Antibody design against a clostridial DUF5071 domain-containing protein

One loop asparagine stands out on the target, a DUF5071 domain-containing protein from Clostridia: both chains of the starting antibody Fv hydrogen-bond to it.

Target: MTSLRDLIPKHKFDNSTIDQLCKLIDNEIEPIIFDLLKWLQDYNWPIAKDILPVVVLHQSIAMPHILTILQGNDIMWKYWVIKLMIPYLIYPNKQLVKSELERLSSLEIINEDIREIVNLSKDSLHFTIPDKHN

Starting antibody: VH: QVQLQQPGAELVKPGASVKLSCKASGYTFTSSDLNWVKQRPGQGLEWIGNIHPYLDITNYNERFKSKATLTVDTSSSTAYMQLSSLTSDDSAVYYCARELFFPVPKFYWGQGTLVTVSA VL: EIVMTQAAPSVPVTPGESVSISCRSSKSLLHSDGYSYLYWFLQRPGQSPQLLIYRGSNRASGVPDRFSGSGSGTAFTLRISRVEAEDVGVYYCLQDLELPYTFGAGTKLELK

The two are predicted to dock like this:
Amino acid sequence: MTSLRDLIPKHKFDNSTIDQLCKLIDNEIEPIIFDLLKWLQDYNWPIAKDILPVVVLHQSIAMPHILTILQGNDIMWKYWVIKLMIPYLIYPNKQLVKSELERLSSLEIINEDIREIVNLSKDSLHFTIPDKHN
Amino acid sequence: QVQLQQPGAELVKPGASVKLSCKASGYTFTSSDLNWVKQRPGQGLEWIGNIHPYLDITNYNERFKSKATLTVDTSSSTAYMQLSSLTSDDSAVYYCARELFFPVPKFYWGQGTLVTVSA
Amino acid sequence: EIVMTQAAPSVPVTPGESVSISCRSSKSLLHSDGYSYLYWFLQRPGQSPQLLIYRGSNRASGVPDRFSGSGSGTAFTLRISRVEAEDVGVYYCLQDLELPYTFGAGTKLELK
């Protein structure tokens, strides 16, 4: 087996390691899960489409990093994480991001980028509402 | 708004080195790669390389691998390109540029730095 | 390395005419995600390049609808209907499918 860090994609079209990444369990992939999340910074990157299912599958170990991203200063990264991952989180993990979505939805709109994140965060709060039918 | 700020000009002697800067503002510097492009006077565009500050990945066009060195200073949101062993062939405008996909692709260019290599 | 060829170094045009600018690649730019990784830029005199078309056929934000991109695989066309004086400049295609990224040599649009 190659080094775990060799499985991190090396450029925006590098899907050569995706099959191997898909075979890892949580504790095997945990040391590189944050590096995989960095490939969601710009969904214009084709590799991001291959990485997304991997990080969603391992959401339990990705959650601390997702919260760090939502609390940080990278507006593009926040946008794509919210848009692409939040809908696919299991309900307990959706609850972990609820307060950050509330905070982001309340930001003062001072430019177009902030407007995009505010609107997306407001829309995404619907995913945090409990399913009353069960 | 996204801006890539570059000095307007650099005058340098043959054989010397120059370090060109590209200061980013209006976005998080570490979120995507930054490209460098050369344009000699009256000629076309040539990709030099790129650097992704957060993924620690640098890619070079083979033709520039011994000429250019790309670095970043994340604390100042500034990318640098050092050009070594300057000759008259290095006289050109050098652009930094980046693509952002938010929510549709946008492409931002610095205003370019004119490097003049004069004996 | 993918070679990008713009066969015409310049195209003279009268305002109001329509023109097409061609770009060919030495390898297919079509990715398995269904997009062709081909971009068109305009560089007006004394200015930095500006994005016109991304992924072969998609107009960038703020670009007039008289600009359109078409083509797939190895052959691409930028069409400008009803050319205006502000459209003067050099048009470049770029591929970013494979490293190193490569530009075409450019096609200069000149008013007659």

That asparagine is target N44; numbering runs sequentially along each chain. Every structure here is computed, and each effect reflects a model's rating of the interface, not a measurement. Each round edits the template, the best design so far, and edits carry forward only where stated.

Problem 1. What follows from heavy-chain I57->L, E99->K and P103->W with light-chain L97->I?

Solution. The set is predicted to be harmful, and no reliable pose emerges. Heavy-chain E99 hydrogen-bonds to target N44 in the template, and heavy-chain P103 rests against target E116. Charge reversal or added bulk may disturb these CDR-H3 contacts.

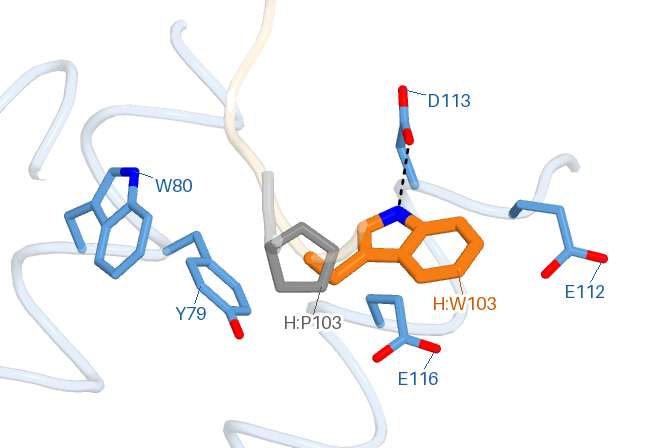
Heavy-chain P103->W near target Y79, W80 and E116, with the old side chain gray, the new orange and target residues blue. In every panel, a dashed line is a polar contact in that particular model; a bond that most other predictions lack is treated as absent in the text.

Problem 2. How do heavy-chain I57->Q and F102->S fare with light-chain Y39->D and Y101->F?

Solution. They are computed to be unfavorable, with an uncertain pose. Serine probably cannot reproduce the packing of heavy-chain F102 against target I75, M76 and Y79, though any of the edits could contribute.

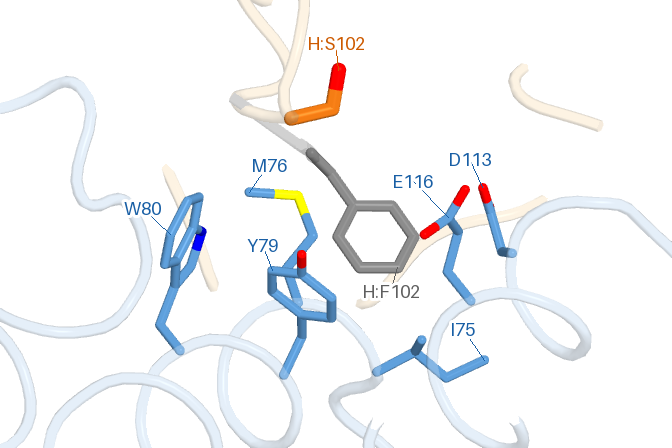
Heavy-chain F102->S, overlaid on the template pose, near target I75, M76 and Y79.

Problem 3. What does heavy-chain F101->H do in CDR-H3?

Solution. It is predicted to be harmless but no gain, so the template stays. Histidine keeps the packing on target N44 and the backbone hydrogen bond to target W80. A new hydrogen bond to target D42 may offset lost packing against that tryptophan.

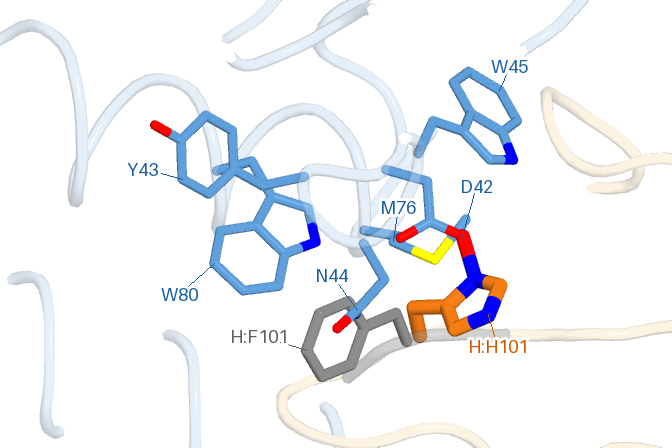
Heavy-chain F101->H near target D42, N44 and W80.

Problem 4. What about its neighbor, heavy-chain F102->K?

Solution. This edit is computed to be unfavorable. A flexible, charged side chain replaces the ring lying against target I75, M76, Y79, D113 and E116, but its own contacts cannot be assigned reliably.

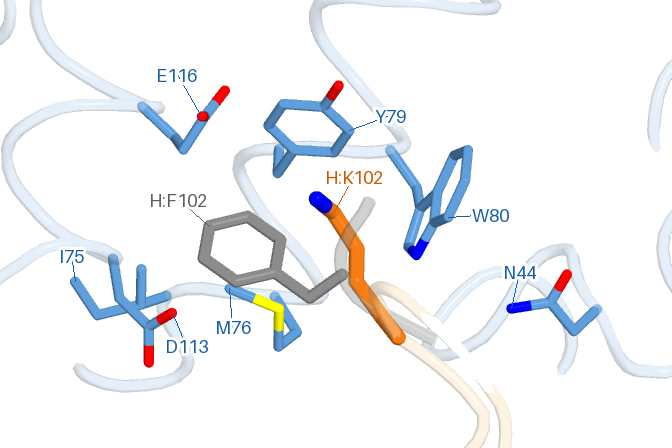
Heavy-chain F102->K near target M76, D113 and E116.

Problem 5. What comes of heavy-chain Y54->F, I57->V and F101->L with light-chain R55->K?

Solution. Together they are predicted to be harmful, leaving the pose unsettled. Light-chain R55 in CDR-L2 hydrogen-bonds to both backbone and side chain of target N44, which lysine may not manage despite its matching charge.

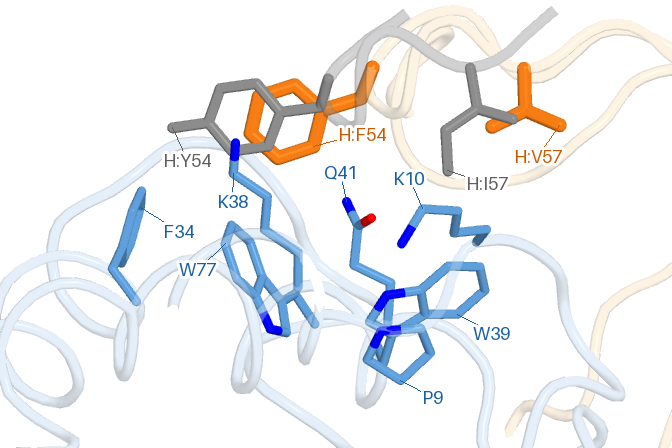
Heavy-chain Y54->F and I57->V near target K38, W39 and W77.

Problem 6. How about heavy-chain L55->R, L100->F and F101->D with light-chain R55->N?

Solution. The combination is computed to be unfavorable and lacks a dependable pose. Heavy-chain L55 lies against target K38 and W39, where arginine might be repelled by the lysine. The light-chain bonds to target N44 are also at risk.

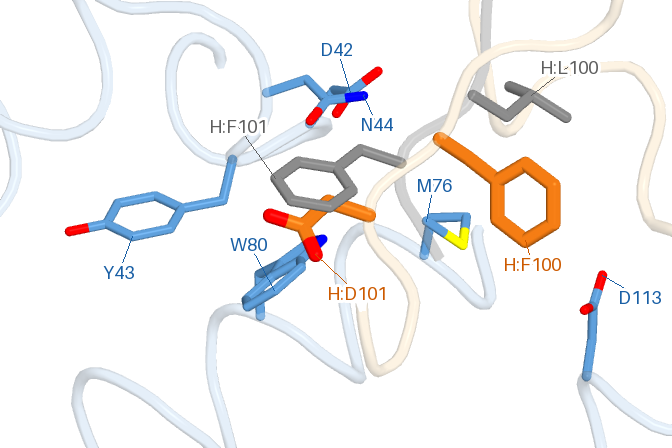
Heavy-chain F101->D and L100->F near target D42, M76 and W80.

Problem 7. What follows from heavy-chain Y54->G, F101->H and F102->K with light-chain H31->W?

Solution. The set is predicted to be helpful and becomes the template. Heavy-chain G54 gives up tyrosine's packing but keeps the backbone bond to target K38. Heavy-chain H101 hydrogen-bonds to target D42, and heavy-chain K102 forms a salt bridge with target E116 while still touching target M76. Light-chain W31 offers a larger ring to the same partners, target F13 and P46. Since the lysine is unfavorable alone, its effect seems to depend on the accompanying edits.

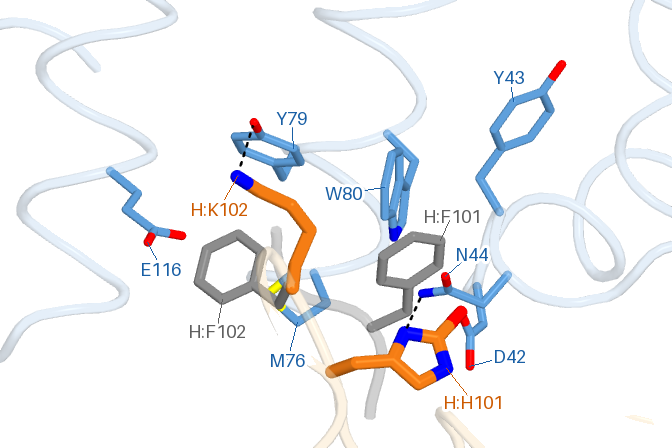
Heavy-chain F102->K and F101->H near target D42, M76 and E116.

Problem 8. How does heavy-chain T28->N fare with light-chain D96->E, L97->W and Y101->F?

Solution. The result is computed to be strongly unfavorable, with no trustworthy pose. In CDR-L3, light-chain D96 forms a salt bridge with target K12, and light-chain L97 touches target F13. Larger replacements may not fit.

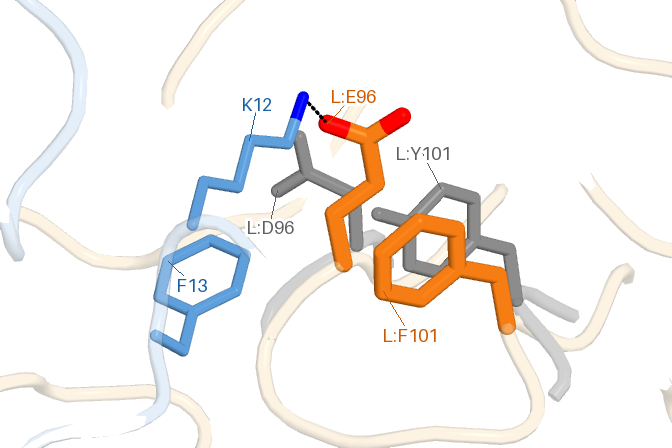
Light-chain D96->E and Y101->F near target K12 and F13.

Problem 9. What does light-chain L99->V do in CDR-L3?

Solution. It is predicted to be very helpful and carries forward. The shorter valine loses leucine's contact with target H11. Elsewhere, heavy-chain L55 reaches target W45, heavy-chain P103 meets target Y79, and heavy-chain H101 gains a backbone bond to target W80, while some contacts with target K10, K12 and K38 disappear. Trimming this side chain may let the antibody settle differently.

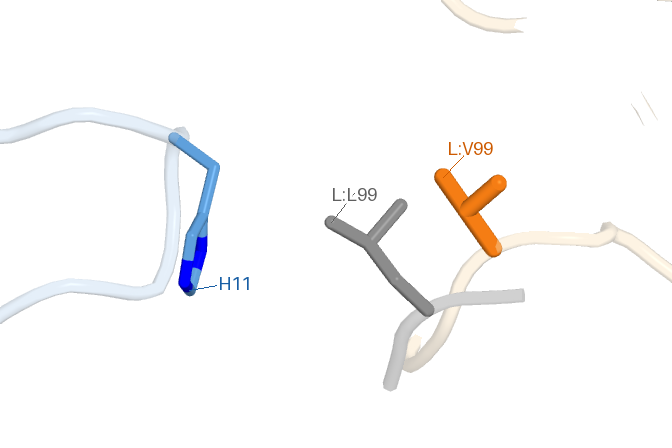
Light-chain L99->V near target H11.

Problem 10. What comes of heavy-chain G54->I and P105->G with light-chain W31->L and L97->V?

Solution. They are predicted to be very harmful, and the pose is uncertain. Smaller light-chain residues may cover target F13 less well, while replacing heavy-chain P105, which touches target N44, may loosen CDR-H3.

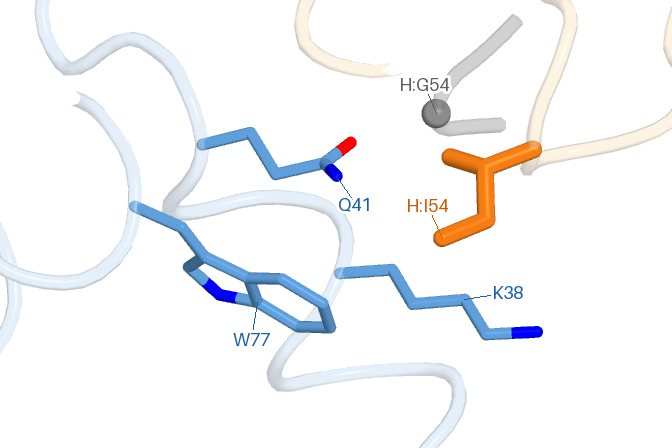
Heavy-chain G54->I near target K38, Q41 and W77.

Problem 11. How about heavy-chain T28->Y, T30->R and H101->T with light-chain Y101->D?

Solution. This set is computed to be strongly unfavorable. Heavy-chain Y28 gains a hydrogen bond to target D113, and heavy-chain R30 reaches target M76. However, heavy-chain T101 holds only target D42, losing histidine's contacts with target Q41, W45, M76 and W80, which may outweigh the gains.

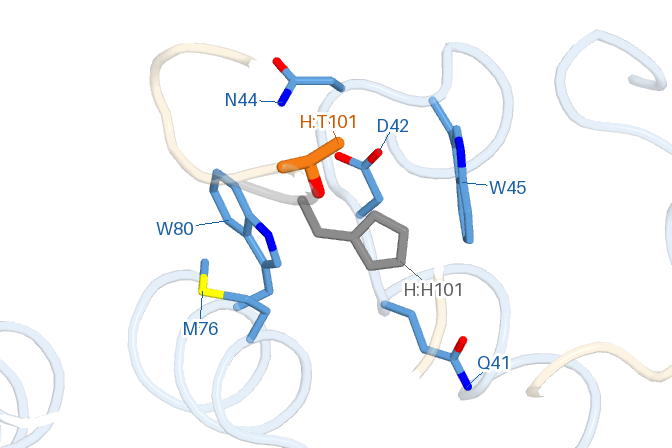
Heavy-chain H101->T near target Q41, D42, W45 and W80.

Problem 12. What does light-chain G56->A do in CDR-L2?

Solution. It is predicted to be very harmful. Neither residue consistently touches the target. Heavy-chain H101 loses target Q41 while heavy-chain T28 gains target N73 and D74, changes that hardly explain so large an effect.

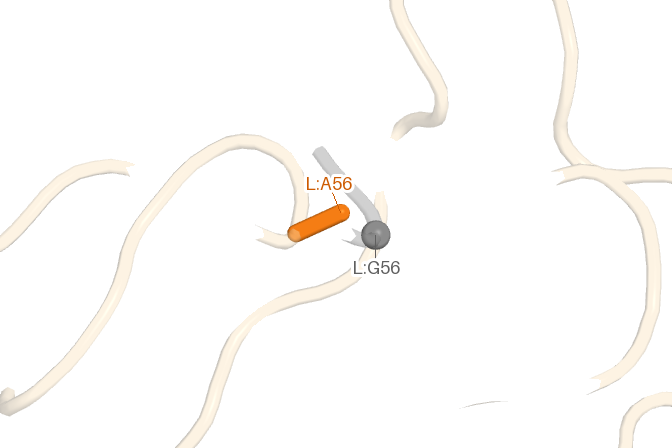
Light-chain G56->A, with no target residue close enough to draw.

Problem 13. What follows from heavy-chain F29->I, S32->N, T58->I and L100->S?

Solution. The set is computed to be favorable and becomes the template. Only heavy-chain position 100 even grazes the target, at D42, before and after. The benefit may be indirect: heavy-chain T28 engages target N73 and D74, and heavy-chain G54 regains its backbone bond to target K38, although heavy-chain L55 leaves target W45.

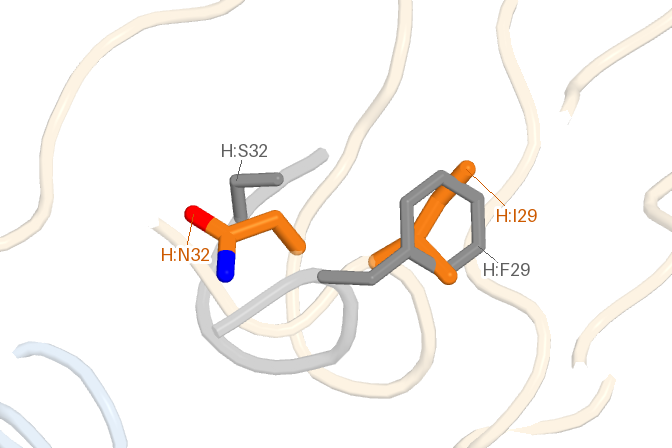
Heavy-chain F29->I and S32->N, old binder overlaid on the new pose, with no target residue nearby.

Problem 14. How does heavy-chain L55->D fare in CDR-H2?

Solution. It is predicted to be very harmful. Leucine's packing against target K38 and W39 gives way to glancing contact with target R5 and D35, and heavy-chain H52 loses its hydrogen bond to target Q41. A short carboxylate probably substitutes poorly for nonpolar bulk.

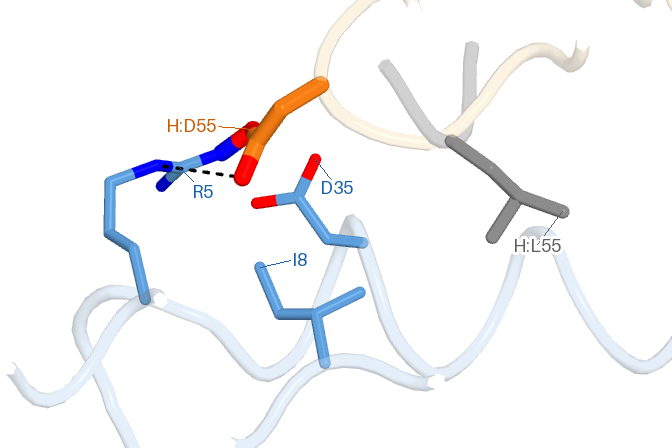
Heavy-chain L55->D, old binder overlaid on the new pose, near target R5, I8 and D35.

Problem 15. What about heavy-chain L55->G?

Solution. This is computed to be strongly unfavorable. Glycine makes no lasting contact, the pose moves, and the same bond to target Q41 disappears. Lost leucine packing would explain both edits here better than charge alone.

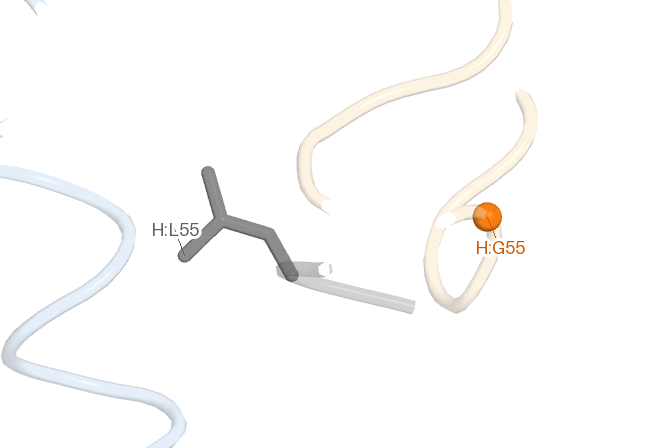
Heavy-chain L55->G, old binder overlaid on the new pose, with no target residue nearby.

Problem 16. What comes of heavy-chain S100->I and K102->N with light-chain Y37->L and R55->Y?

Solution. They are predicted to be very harmful and yield no reliable pose. Possible costs include the salt bridge from heavy-chain K102 to target D113, the ring of light-chain Y37 against target F13 and P46, and the bond from light-chain R55 to target N44.

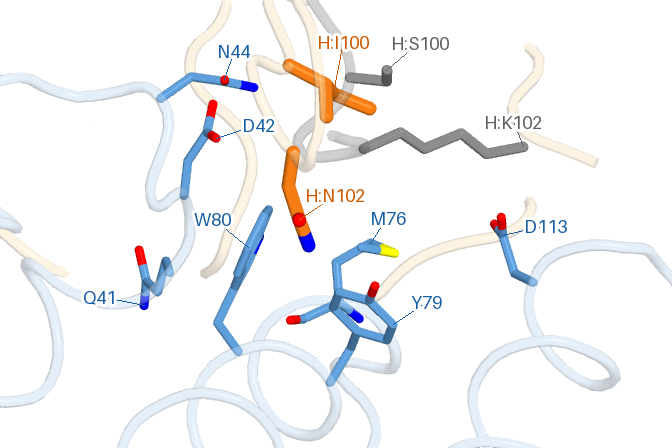
Heavy-chain K102->N and S100->I, overlaid on the template pose, near target D42, N44 and D113.

The best design comes from round 13 and is computed to be far more favorable than the start. It carries heavy-chain F29->I, S32->N, Y54->G, T58->I, L100->S, F101->H and F102->K, with light-chain H31->W and L99->V.

Final antibody: VH: QVQLQQPGAELVKPGASVKLSCKASGYTITSNDLNWVKQRPGQGLEWIGNIHPGLDIINYNERFKSKATLTVDTSSSTAYMQLSSLTSDDSAVYYCARESHKPVPKFYWGQGTLVTVSA VL: EIVMTQAAPSVPVTPGESVSISCRSSKSLLWSDGYSYLYWFLQRPGQSPQLLIYRGSNRASGVPDRFSGSGSGTAFTLRISRVEAEDVGVYYCLQDLEVPYTFGAGTKLELK

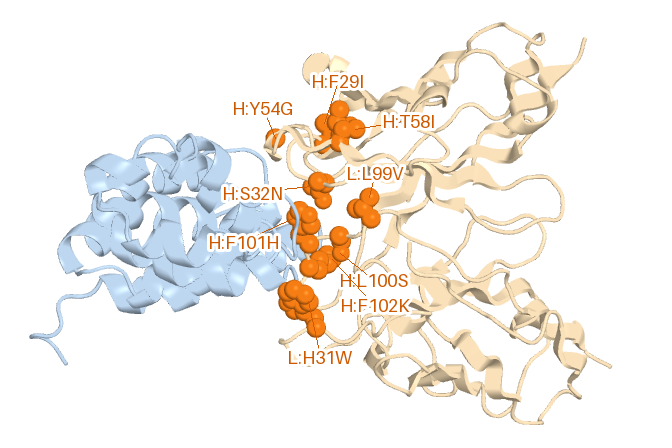
The final complex, target pale blue and binder pale orange, with side chains that differ from the start as orange spheres.

The predictions favor a nonpolar leucine at heavy-chain 55 against target K38 and W39, and a ring at heavy-chain 101, where histidine sits among target Q41, D42, W45 and M76. Heavy-chain K102 pairs with acidic target D113, but is favored only alongside other edits. Target N44 takes hydrogen bonds from the CDR-H3 backbone and light-chain R55. Aromatic light-chain W31 and Y37 cover target F13 and P46, and acidic light-chain D96 meets target K12, though these light-chain contacts are tested only in groups of edits.

Size also appears to matter without direct contact: the predictions prefer valine to leucine at light-chain 99 and glycine to alanine at light-chain 56. They argue against enlarging those residues, stripping away heavy-chain L55, or trading central CDR-H3 packing for contacts elsewhere.